# Substitutions in a nanobody directed at a myxococcal sterol-binding protein

The nanobody covered a largely hydrophobic surface on a sterol-binding protein from Myxococcia, where two helical segments presented methionine, phenylalanine and leucine side chains beside a short strand and a loop. All structures and binding effects described here were computed, and none was measured in the laboratory.

Target sequence: MSEVKSTFEQIQERFDAGADLGDLAAVYVFKLGDDAGDWTLRIADGKGSVEEGAAEDGTCTINVSAENFVNMVSKKANPQMLFMTGKLKVTGNMGQALKLQKVLG

Starting nanobody: QVKLQESGGGLVQPGGSLRLSCASSVPISRFFVMGWYRQAPGKQRELVAGILINGFTGYADSVKGRFTISRDDAKNTVFLQMNSLTTEDTAVYYCNAKLVGPYEEYDYWGQGTQVTVSS

The two are predicted to dock like this:
Amino acid sequence: MSEVKSTFEQIQERFDAGADLGDLAAVYVFKLGDDAGDWTLRIADGKGSVEEGAAEDGTCTINVSAENFVNMVSKKANPQMLFMTGKLKVTGNMGQALKLQKVLG
Amino acid sequence: QVKLQESGGGLVQPGGSLRLSCASSVPISRFFVMGWYRQAPGKQRELVAGILINGFTGYADSVKGRFTISRDDAKNTVFLQMNSLTTEDTAVYYCNAKLVGPYEEYDYWGQGTQVTVSS
């Protein structure tokens, strides 16, 4: 059982439970490295969904290790500090990247 | 092209203060993150302080409470106020800026400014 898969399932459960996503419209692509693969969070109209794979319509791509990703979602790592240290890299829409902590909970 | 120019380094006694400046050739509102790194002889370059475009600041544990990063968008400049300096702060200090592109993140570095804390 992958910690990454479990973590994305928790994110989906939070979305299904009515997490406050505001008016955010974004397609986050997470690139987690060899073992964990790519994942997409699709957010629109106050709703979010998780899908495995890198969506071609991604608007904000996040490169981060699987370990740091799990730690971000479990609040053991601060996304802003990961950005600053280069352990979390962003391409695409940087405004959407700034909202990442809100998206992940 | 993007150019970063550091200034404000020098020799200071322990307990003293210095203020470093990093002037950018382009508006700093274009950068996702700006920050200060330092490298002491024989050591790896390490983050000292960073400031995100939304104003969030972060600090290495070794400098928390002593150093303050700030930005002045009108002057295209980021500052590092360094107080209560010790010999352990002796290093070359580098300004860094990260620009987010559609397909790549770009790093820009200054040439560095020497800070020496010595009796």
């Amino acid at each position: 059982m992958s910690e990454v898969k479990s973590t994305f399932e928790q994110i989906q459960e939070r979305f299904d439970a009515g997490a406050d996503l505001g008016d955010l419209a974004a397609v986050y692509v997470f690139k987690l490295g060899d073992d964990a693969g790519d994942w997409t969070l699709r957010i629109a109209d106050g709703k979010g969904s998780v899908e495995e794979g890198a969506a071609e319509d991604g608007t904000c791509t996040i490169n981060v290790s699987a370990e740091n990703f799990v730690n971000m979602v479990s609040k053991k790592a601060n996304p802003q500090m990961l950005f600053m240290t280069g352990k979390l890299k962003v391409t695409g829409n940087m405004g959407q990247a700034l909202k990442l902590q809100k998206v992940l909970g | 092209q993007v150019k970063l120019q550091e200034s404000g380094g020098g020799l200071v006694q322990p307990g003293g203060s210095l203020r470093l400046s990093c002037a950018s050739s382009v508006p700093i509102s274009r950068f996702f993150v700006m920050g200060w790194y330092r490298q002491a002889p024989g050591k790896q370059r390490e983050l000292v302080a960073g400031i995100l475009i939304n104003g969030f600041t972060g600090y290495a544990d070794s400098v928390k409470g002593r150093f303050t990063i700030s930005r002045d968008d009108a002057k295209n400049t980021v500052f590092l106020q360094m107080n209560s300096l010790t010999t352990e702060d002796t290093a070359v200090y580098y300004c860094n800026a990260k620009l987010v592109g559609p397909y790549e993140e770009y790093d820009y570095w200054g040439q560095g400014t020497q800070v020496t804390v010595s009796s």

Residues are numbered sequentially along each chain, without an antibody numbering scheme. In the starting model, the binder's CDR1, CDR2 and framework gathered around target Met84, while CDR3 lay along the target strand from Lys89 to Thr91. Each variant was built on, and compared with, the best design so far, termed the current lead.

## Leu52 to Phe and Tyr59 to Ser

Substituting Leu52 to Phe and Tyr59 to Ser, both in CDR2, was predicted to be highly beneficial for binding. Phe52 kept the leucine's contacts with target Gln80 and Met84 and also reached Phe83, as did binder Val33 and Lys98. Position 59 only grazed target Met81 before and after. The aromatic ring plausibly filled the hydrophobic surface better, although the substitutions were not tested separately. This variant became the current lead.

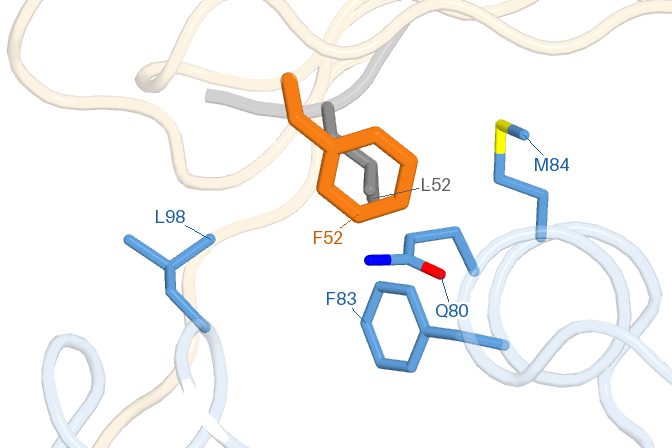
Leu52 to Phe is shown with the old side chain in gray, the new one in orange, and target Gln80, Phe83, Met84 and Leu98 in blue. Here and below, any dashes link polar atoms that lie close in one sampled model; the discussion ignores those that don't recur across predictions.

## Phe32 to Glu

For the Phe32 to Glu variant, the computed result was a loss relative to the current lead. In CDR1, Phe32 had rested against target Phe83, Met94, Ala97 and Leu98, of which glutamate retained only Met94. A carboxylate was probably ill suited to this nonpolar patch, and it was not kept.

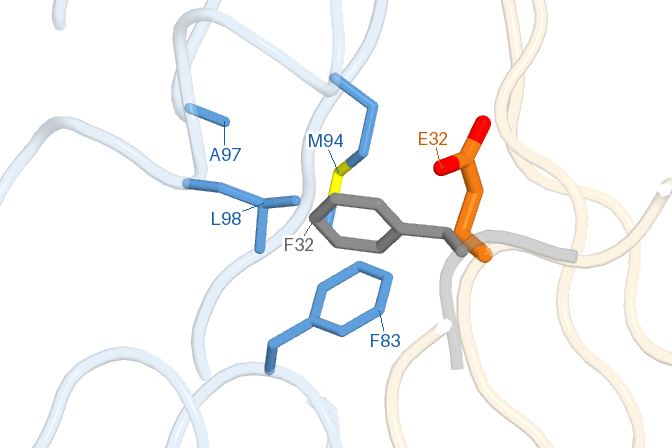
Phe32 to Glu is shown with target Phe83, Met94, Ala97 and Leu98.

## Gly101 to Asn and Tyr103 to Trp

With Gly101 to Asn and Tyr103 to Trp in CDR3, the nanobody was a much weaker predicted binder than the current lead. The backbone hydrogen bond from Gly101 to target Gly92 disappeared, as did the marginal contact of Tyr103 with target Thr91. Neither new residue engaged the target steadily, and both were dropped.

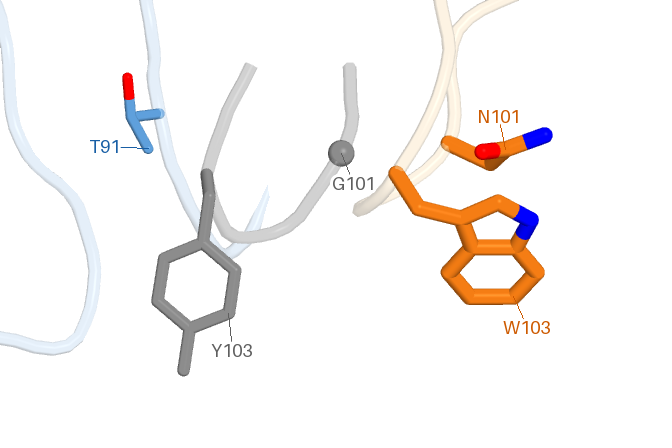
Gly101 to Asn and Tyr103 to Trp are shown with target Thr91.

## Phe32 to Leu and Glu105 to Ile

Phe32 to Leu combined with Glu105 to Ile was predicted to harm binding. Leu32 touched only target Leu98. In CDR3, Ile105 kept target Phe83 and reached Met94, but gave up the glutamate's contact with Lys89 and its hydrogen bond to the Val90 backbone. The binder shifted, and the new contacts it formed apparently did not compensate. The pair was set aside.

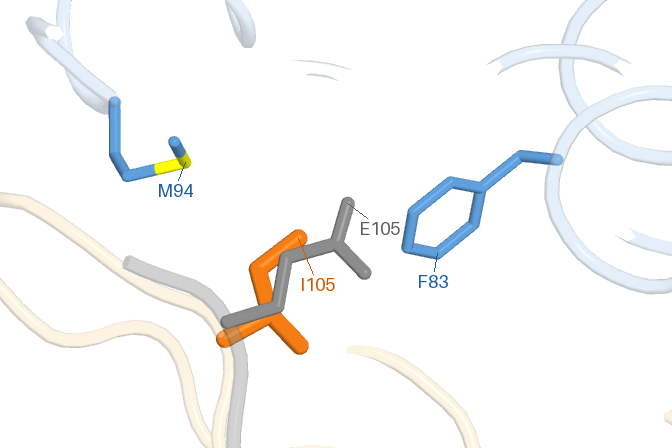
Glu105 to Ile is shown with target Phe83 and Met94, the old binder superimposed on the new pose.

## Gly101 to Tyr

Gly101 to Tyr alone gave a loss in modelled binding and was not retained. The hydrogen bond to target Gly92 was again absent, and neighbouring binder Val100 lost target Val90. Glycine may permit a backbone conformation or close approach that residues with side chains cannot match.

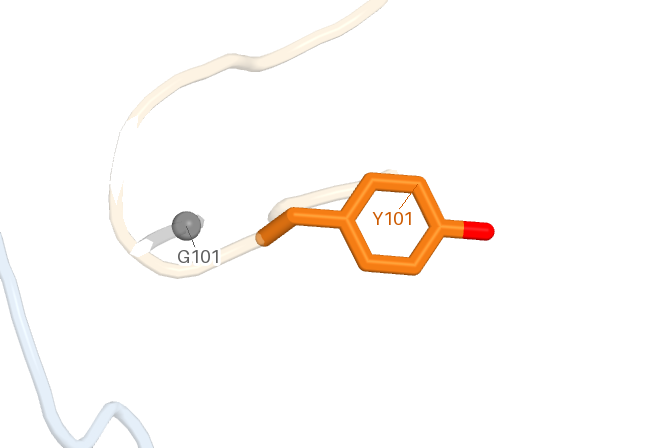
Gly101 to Tyr is shown, with no target residue near enough to be drawn.

## Gly58 to Met and Glu105 to Ile

The nanobody carrying Gly58 to Met and Glu105 to Ile was expected to bind far more weakly than the current lead. Met58 in CDR2 packed against target Gln80, Met81 and Met84, where glycine had made little contact. However, Ile105 again lacked the bond to target Val90, the pose moved, and binder Phe32 lost target Met94 and Ala97. Either substitution could have displaced the binder, and neither was kept.

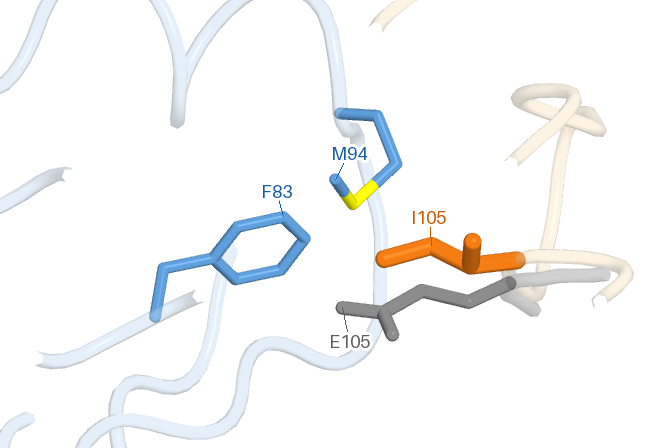
Glu105 to Ile is shown with target Phe83 and Met94, the old binder overlaid on the new pose.

## Glu104 to Ser

Glu104 to Ser was inconsequential for predicted binding, so the current lead stood. Both residues merely brushed target Thr91, suggesting that the charge at this CDR3 position contributed little.

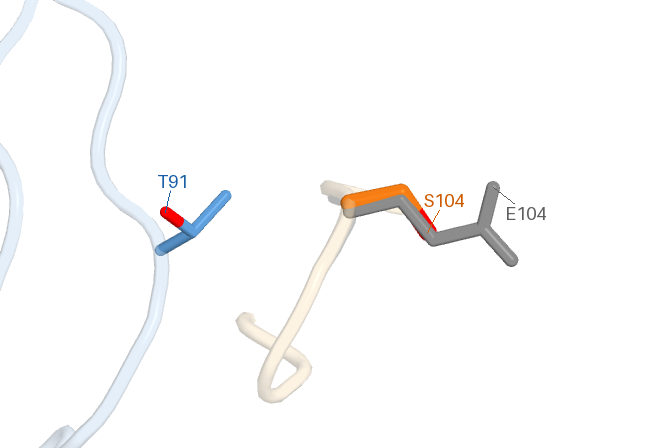
Glu104 to Ser is shown with target Thr91.

## Phe52 to Gly and Glu104 to Phe

For Phe52 to Gly with Glu104 to Phe, the prediction was a large loss. Without its ring, position 52 lost target Phe83 and Met84 and scarcely reached Gln80, while Phe104 found no stable partner. The binder shifted, and its Val100 left the target strand. The vacated hydrophobic space was the likelier cause, though it was not isolated. Both substitutions were discarded.

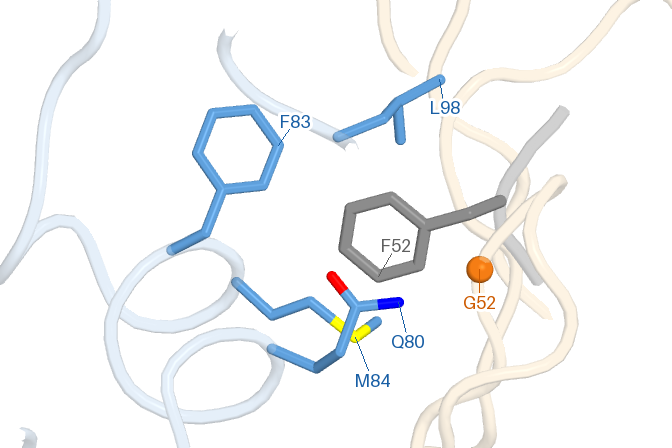
Phe52 to Gly is shown with target Gln80, Phe83, Met84 and Leu98.

## Val33 to Gly and Tyr103 to Arg

With Val33 to Gly and Tyr103 to Arg, the design was a much weaker predicted binder and was not pursued. Val33 in CDR1 had packed against target Phe83 and Met84, which glycine hardly reached. Arg103 remained as peripheral to target Thr91 as tyrosine had been, so the missing valine side chain offered the more plausible explanation.

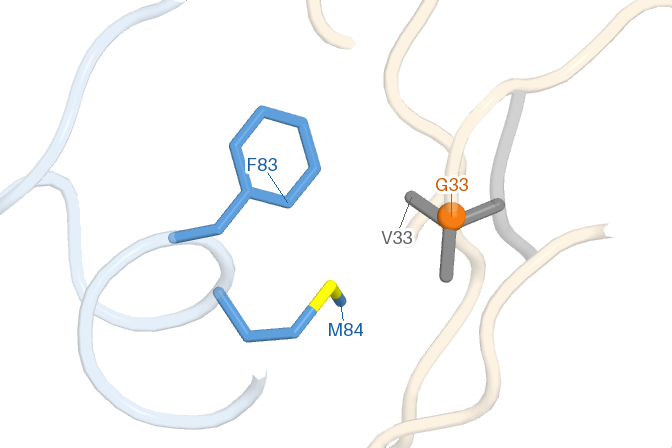
Val33 to Gly is shown with target Phe83 and Met84.

## Phe52 to His and Phe56 to Val

Phe52 to His together with Phe56 to Val was computed to be very harmful, and the current lead was retained. Both CDR2 positions still contacted target Gln80, but His52 lost Phe83 and Met84. A smaller, more polar ring appeared to be a poor replacement for phenylalanine, although Val56 may also have contributed.

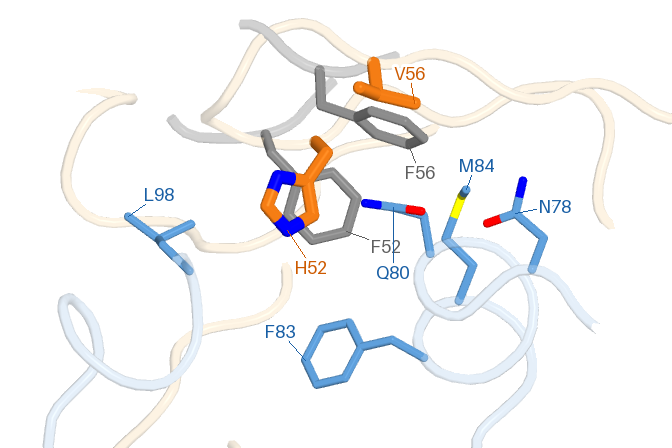
Phe52 to His and Phe56 to Val are shown with target Asn78, Gln80, Phe83, Met84 and Leu98.

## Phe32 to Ile and Phe52 to Arg

The Phe32 to Ile and Phe52 to Arg variant showed a large predicted loss and was dropped. Both phenylalanines had lain against the target's hydrophobic helices, but the new complex could not be modelled reliably enough to assign contacts to their replacements.

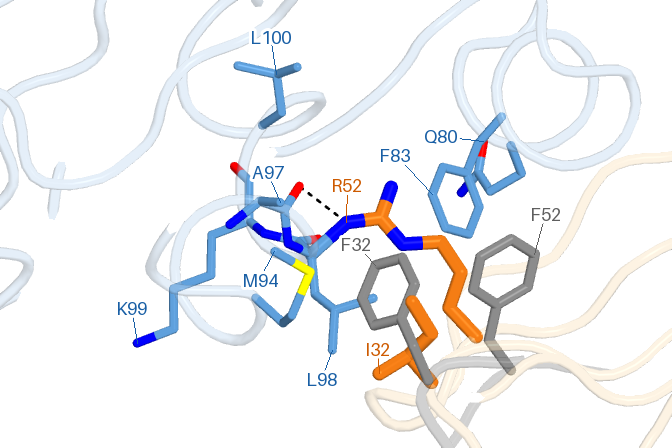
Phe32 to Ile and Phe52 to Arg are shown with target Gln80, Phe83, Met94, Ala97, Leu98, Lys99 and Leu100.

## Phe32 to Ile

With Phe32 to Ile alone, the nanobody was a stronger predicted binder and became the current lead. Ile32 kept target Phe83, Met94 and Leu98 but lost Ala97, so the contacts did not explain the gain. Its compact, branched shape may have fitted the patch better. The result also implicated Arg52 in the preceding loss.

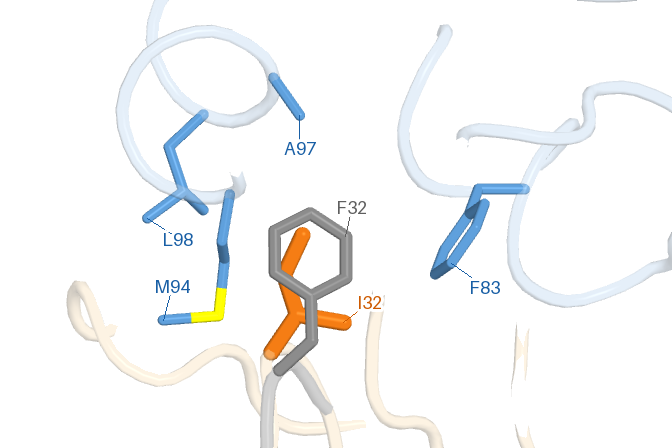
Phe32 to Ile is shown with target Phe83, Met94, Ala97 and Leu98.

## Val100 to Pro and Gly101 to Phe

Val100 to Pro with Gly101 to Phe was predicted to be severely detrimental. Position 100 exchanged its packing on target Val90 and Thr91 for a glancing contact with Met94, and Phe101 lacked the hydrogen bond to target Gly92. Proline's rigidity and phenylalanine's bulk could each have distorted CDR3, and neither was carried forward.

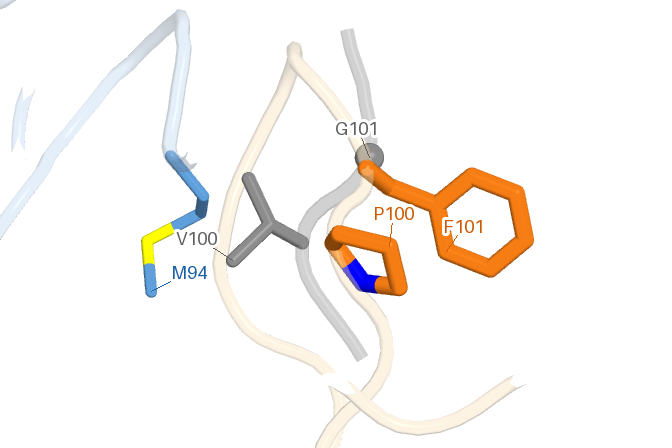
Val100 to Pro and Gly101 to Phe are shown with target Met94, the old binder superimposed on the new pose.

## Tyr103 to Leu and Glu105 to Pro

For Tyr103 to Leu with Glu105 to Pro, modelled binding fell far below that of the current lead, which was kept. Leu103 stayed marginal to target Thr91, whereas Pro105 lost target Phe83, Lys89 and the hydrogen bond to Val90. Proline, lacking both an amide hydrogen and a polar side chain, probably could not sustain this attachment to the strand.

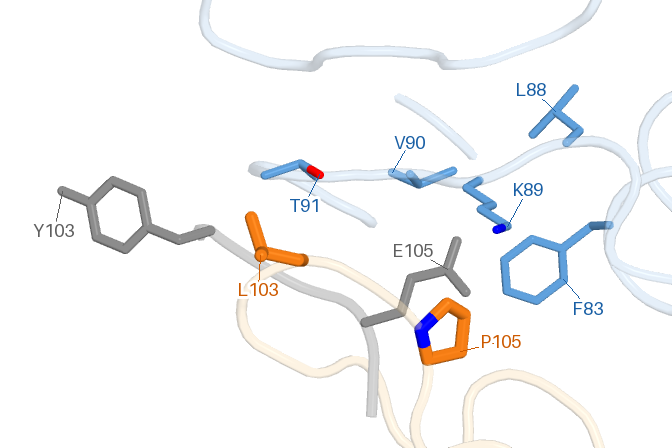
Tyr103 to Leu and Glu105 to Pro are shown with target Phe83, Leu88, Lys89, Val90 and Thr91.

## Phe56 to Tyr and Glu105 to Gln

The nanobody bearing Phe56 to Tyr and Glu105 to Gln was a stronger predicted binder and became the current lead. Tyr56 stayed against target Gln80 and added a hydrogen bond to Asn78, presumably through its hydroxyl. Gln105 preserved the contacts with target Phe83, Lys89 and Val90, suggesting that a negative charge was unnecessary. The gain could not be assigned to either substitution alone.

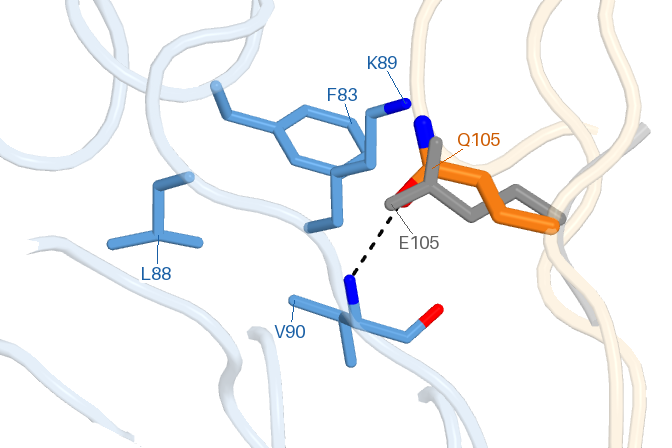
Glu105 to Gln is shown with target Phe83, Leu88, Lys89 and Val90.

## Ser59 to Arg

Ser59 to Arg made little difference to computed binding and was not adopted. Like serine, arginine only skimmed target Met81, consistent with a position at the rim of the interface.

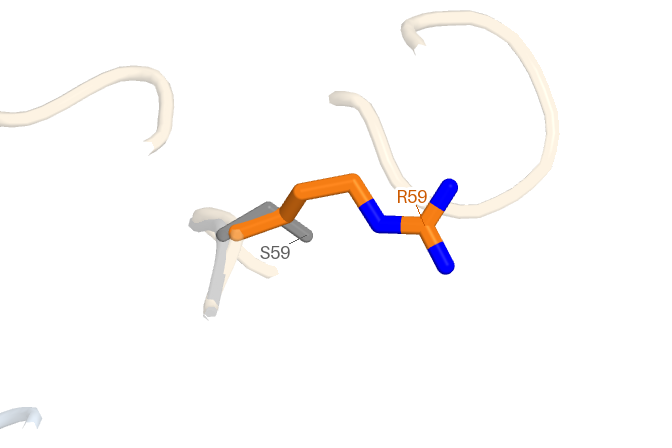
Ser59 to Arg is shown, with no target residue close enough to be drawn.

## Phe52 to Lys and Gly58 to Gln

For Phe52 to Lys with Gly58 to Gln, the predicted result was a large loss. Lys52 retained only target Gln80. Gln58 packed against target Met81 and Met84 and hydrogen-bonded to Asn78, but binder Tyr56 lost its own bond to that asparagine. These new contacts seemingly could not offset replacing the ring with a charged side chain, and the pair was discarded.

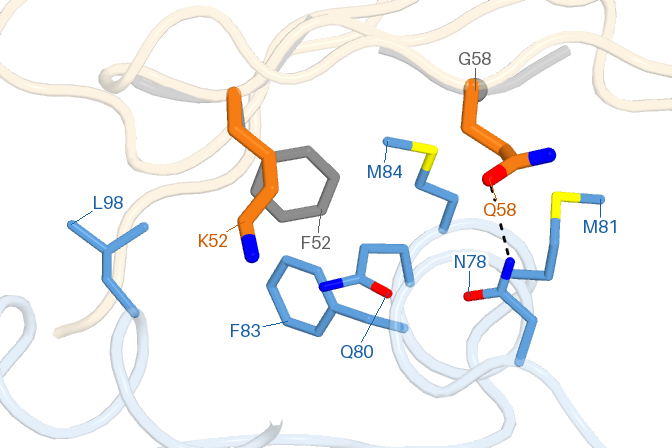
Phe52 to Lys and Gly58 to Gln are shown with target Asn78, Gln80, Met81, Phe83, Met84 and Leu98.

## Phe52 to Leu and Ser59 to Tyr

With Phe52 to Leu and Ser59 to Tyr, which restored the starting residues, the nanobody was a far weaker predicted binder than the current lead. Leu52 held only target Met84, losing Gln80 and Phe83, while Tyr59 remained marginal to target Met81. This again suggested that hydrophobicity without the ring was insufficient at position 52, and the reversion was not kept.

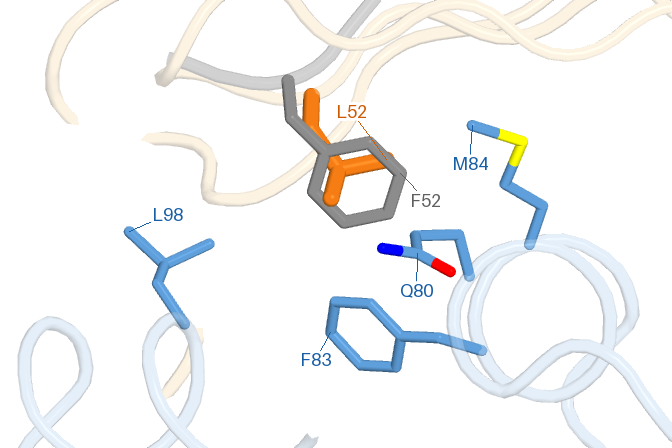
Phe52 to Leu is shown with target Gln80, Phe83, Met84 and Leu98.

## The resulting design and the preferences of the target

The best design overall carried Phe32 to Ile, Leu52 to Phe, Phe56 to Tyr, Tyr59 to Ser and Glu105 to Gln. It was predicted to bind far better than the starting nanobody, with a confidently modelled interface.

Final nanobody: QVKLQESGGGLVQPGGSLRLSCASSVPISRFIVMGWYRQAPGKQRELVAGIFINGYTGSADSVKGRFTISRDDAKNTVFLQMNSLTTEDTAVYYCNAKLVGPYEQYDYWGQGTQVTVSS

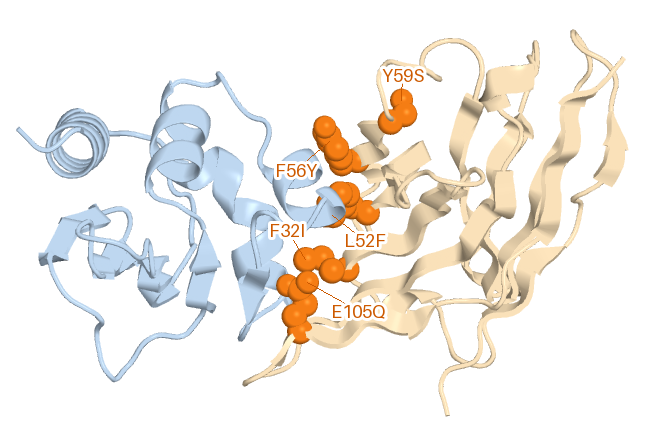
The final complex is shown with the target in pale blue, the binder in pale orange, and side chains that differ from the start as orange spheres.

The predictions favored close hydrophobic packing around target Phe83 and Met84, supplied by binder Phe52 and Val33 and supported by Leu47, Lys98 and a hydrogen bond from Tyr37 to the Met84 backbone. Against target Phe83, Met94 and Leu98, they preferred isoleucine at binder position 32. Along the target strand and loop, they favored binder Val100 for packing, Gly101 for the backbone bond to target Gly92, and glutamine or glutamate at 105 for the bond to target Val90. Binder Tyr56, able to hydrogen-bond to target Asn78, belonged to the favored combination, while positions 59 and 104 tolerated the polar exchanges tried.

The predictions argued against glutamate at binder position 32 and against replacing Gly101. On the evidence of paired substitutions, they also disfavored smaller, polar or charged residues at 52, glycine at 33, larger residues at 58, proline at 100, and isoleucine or proline at 105.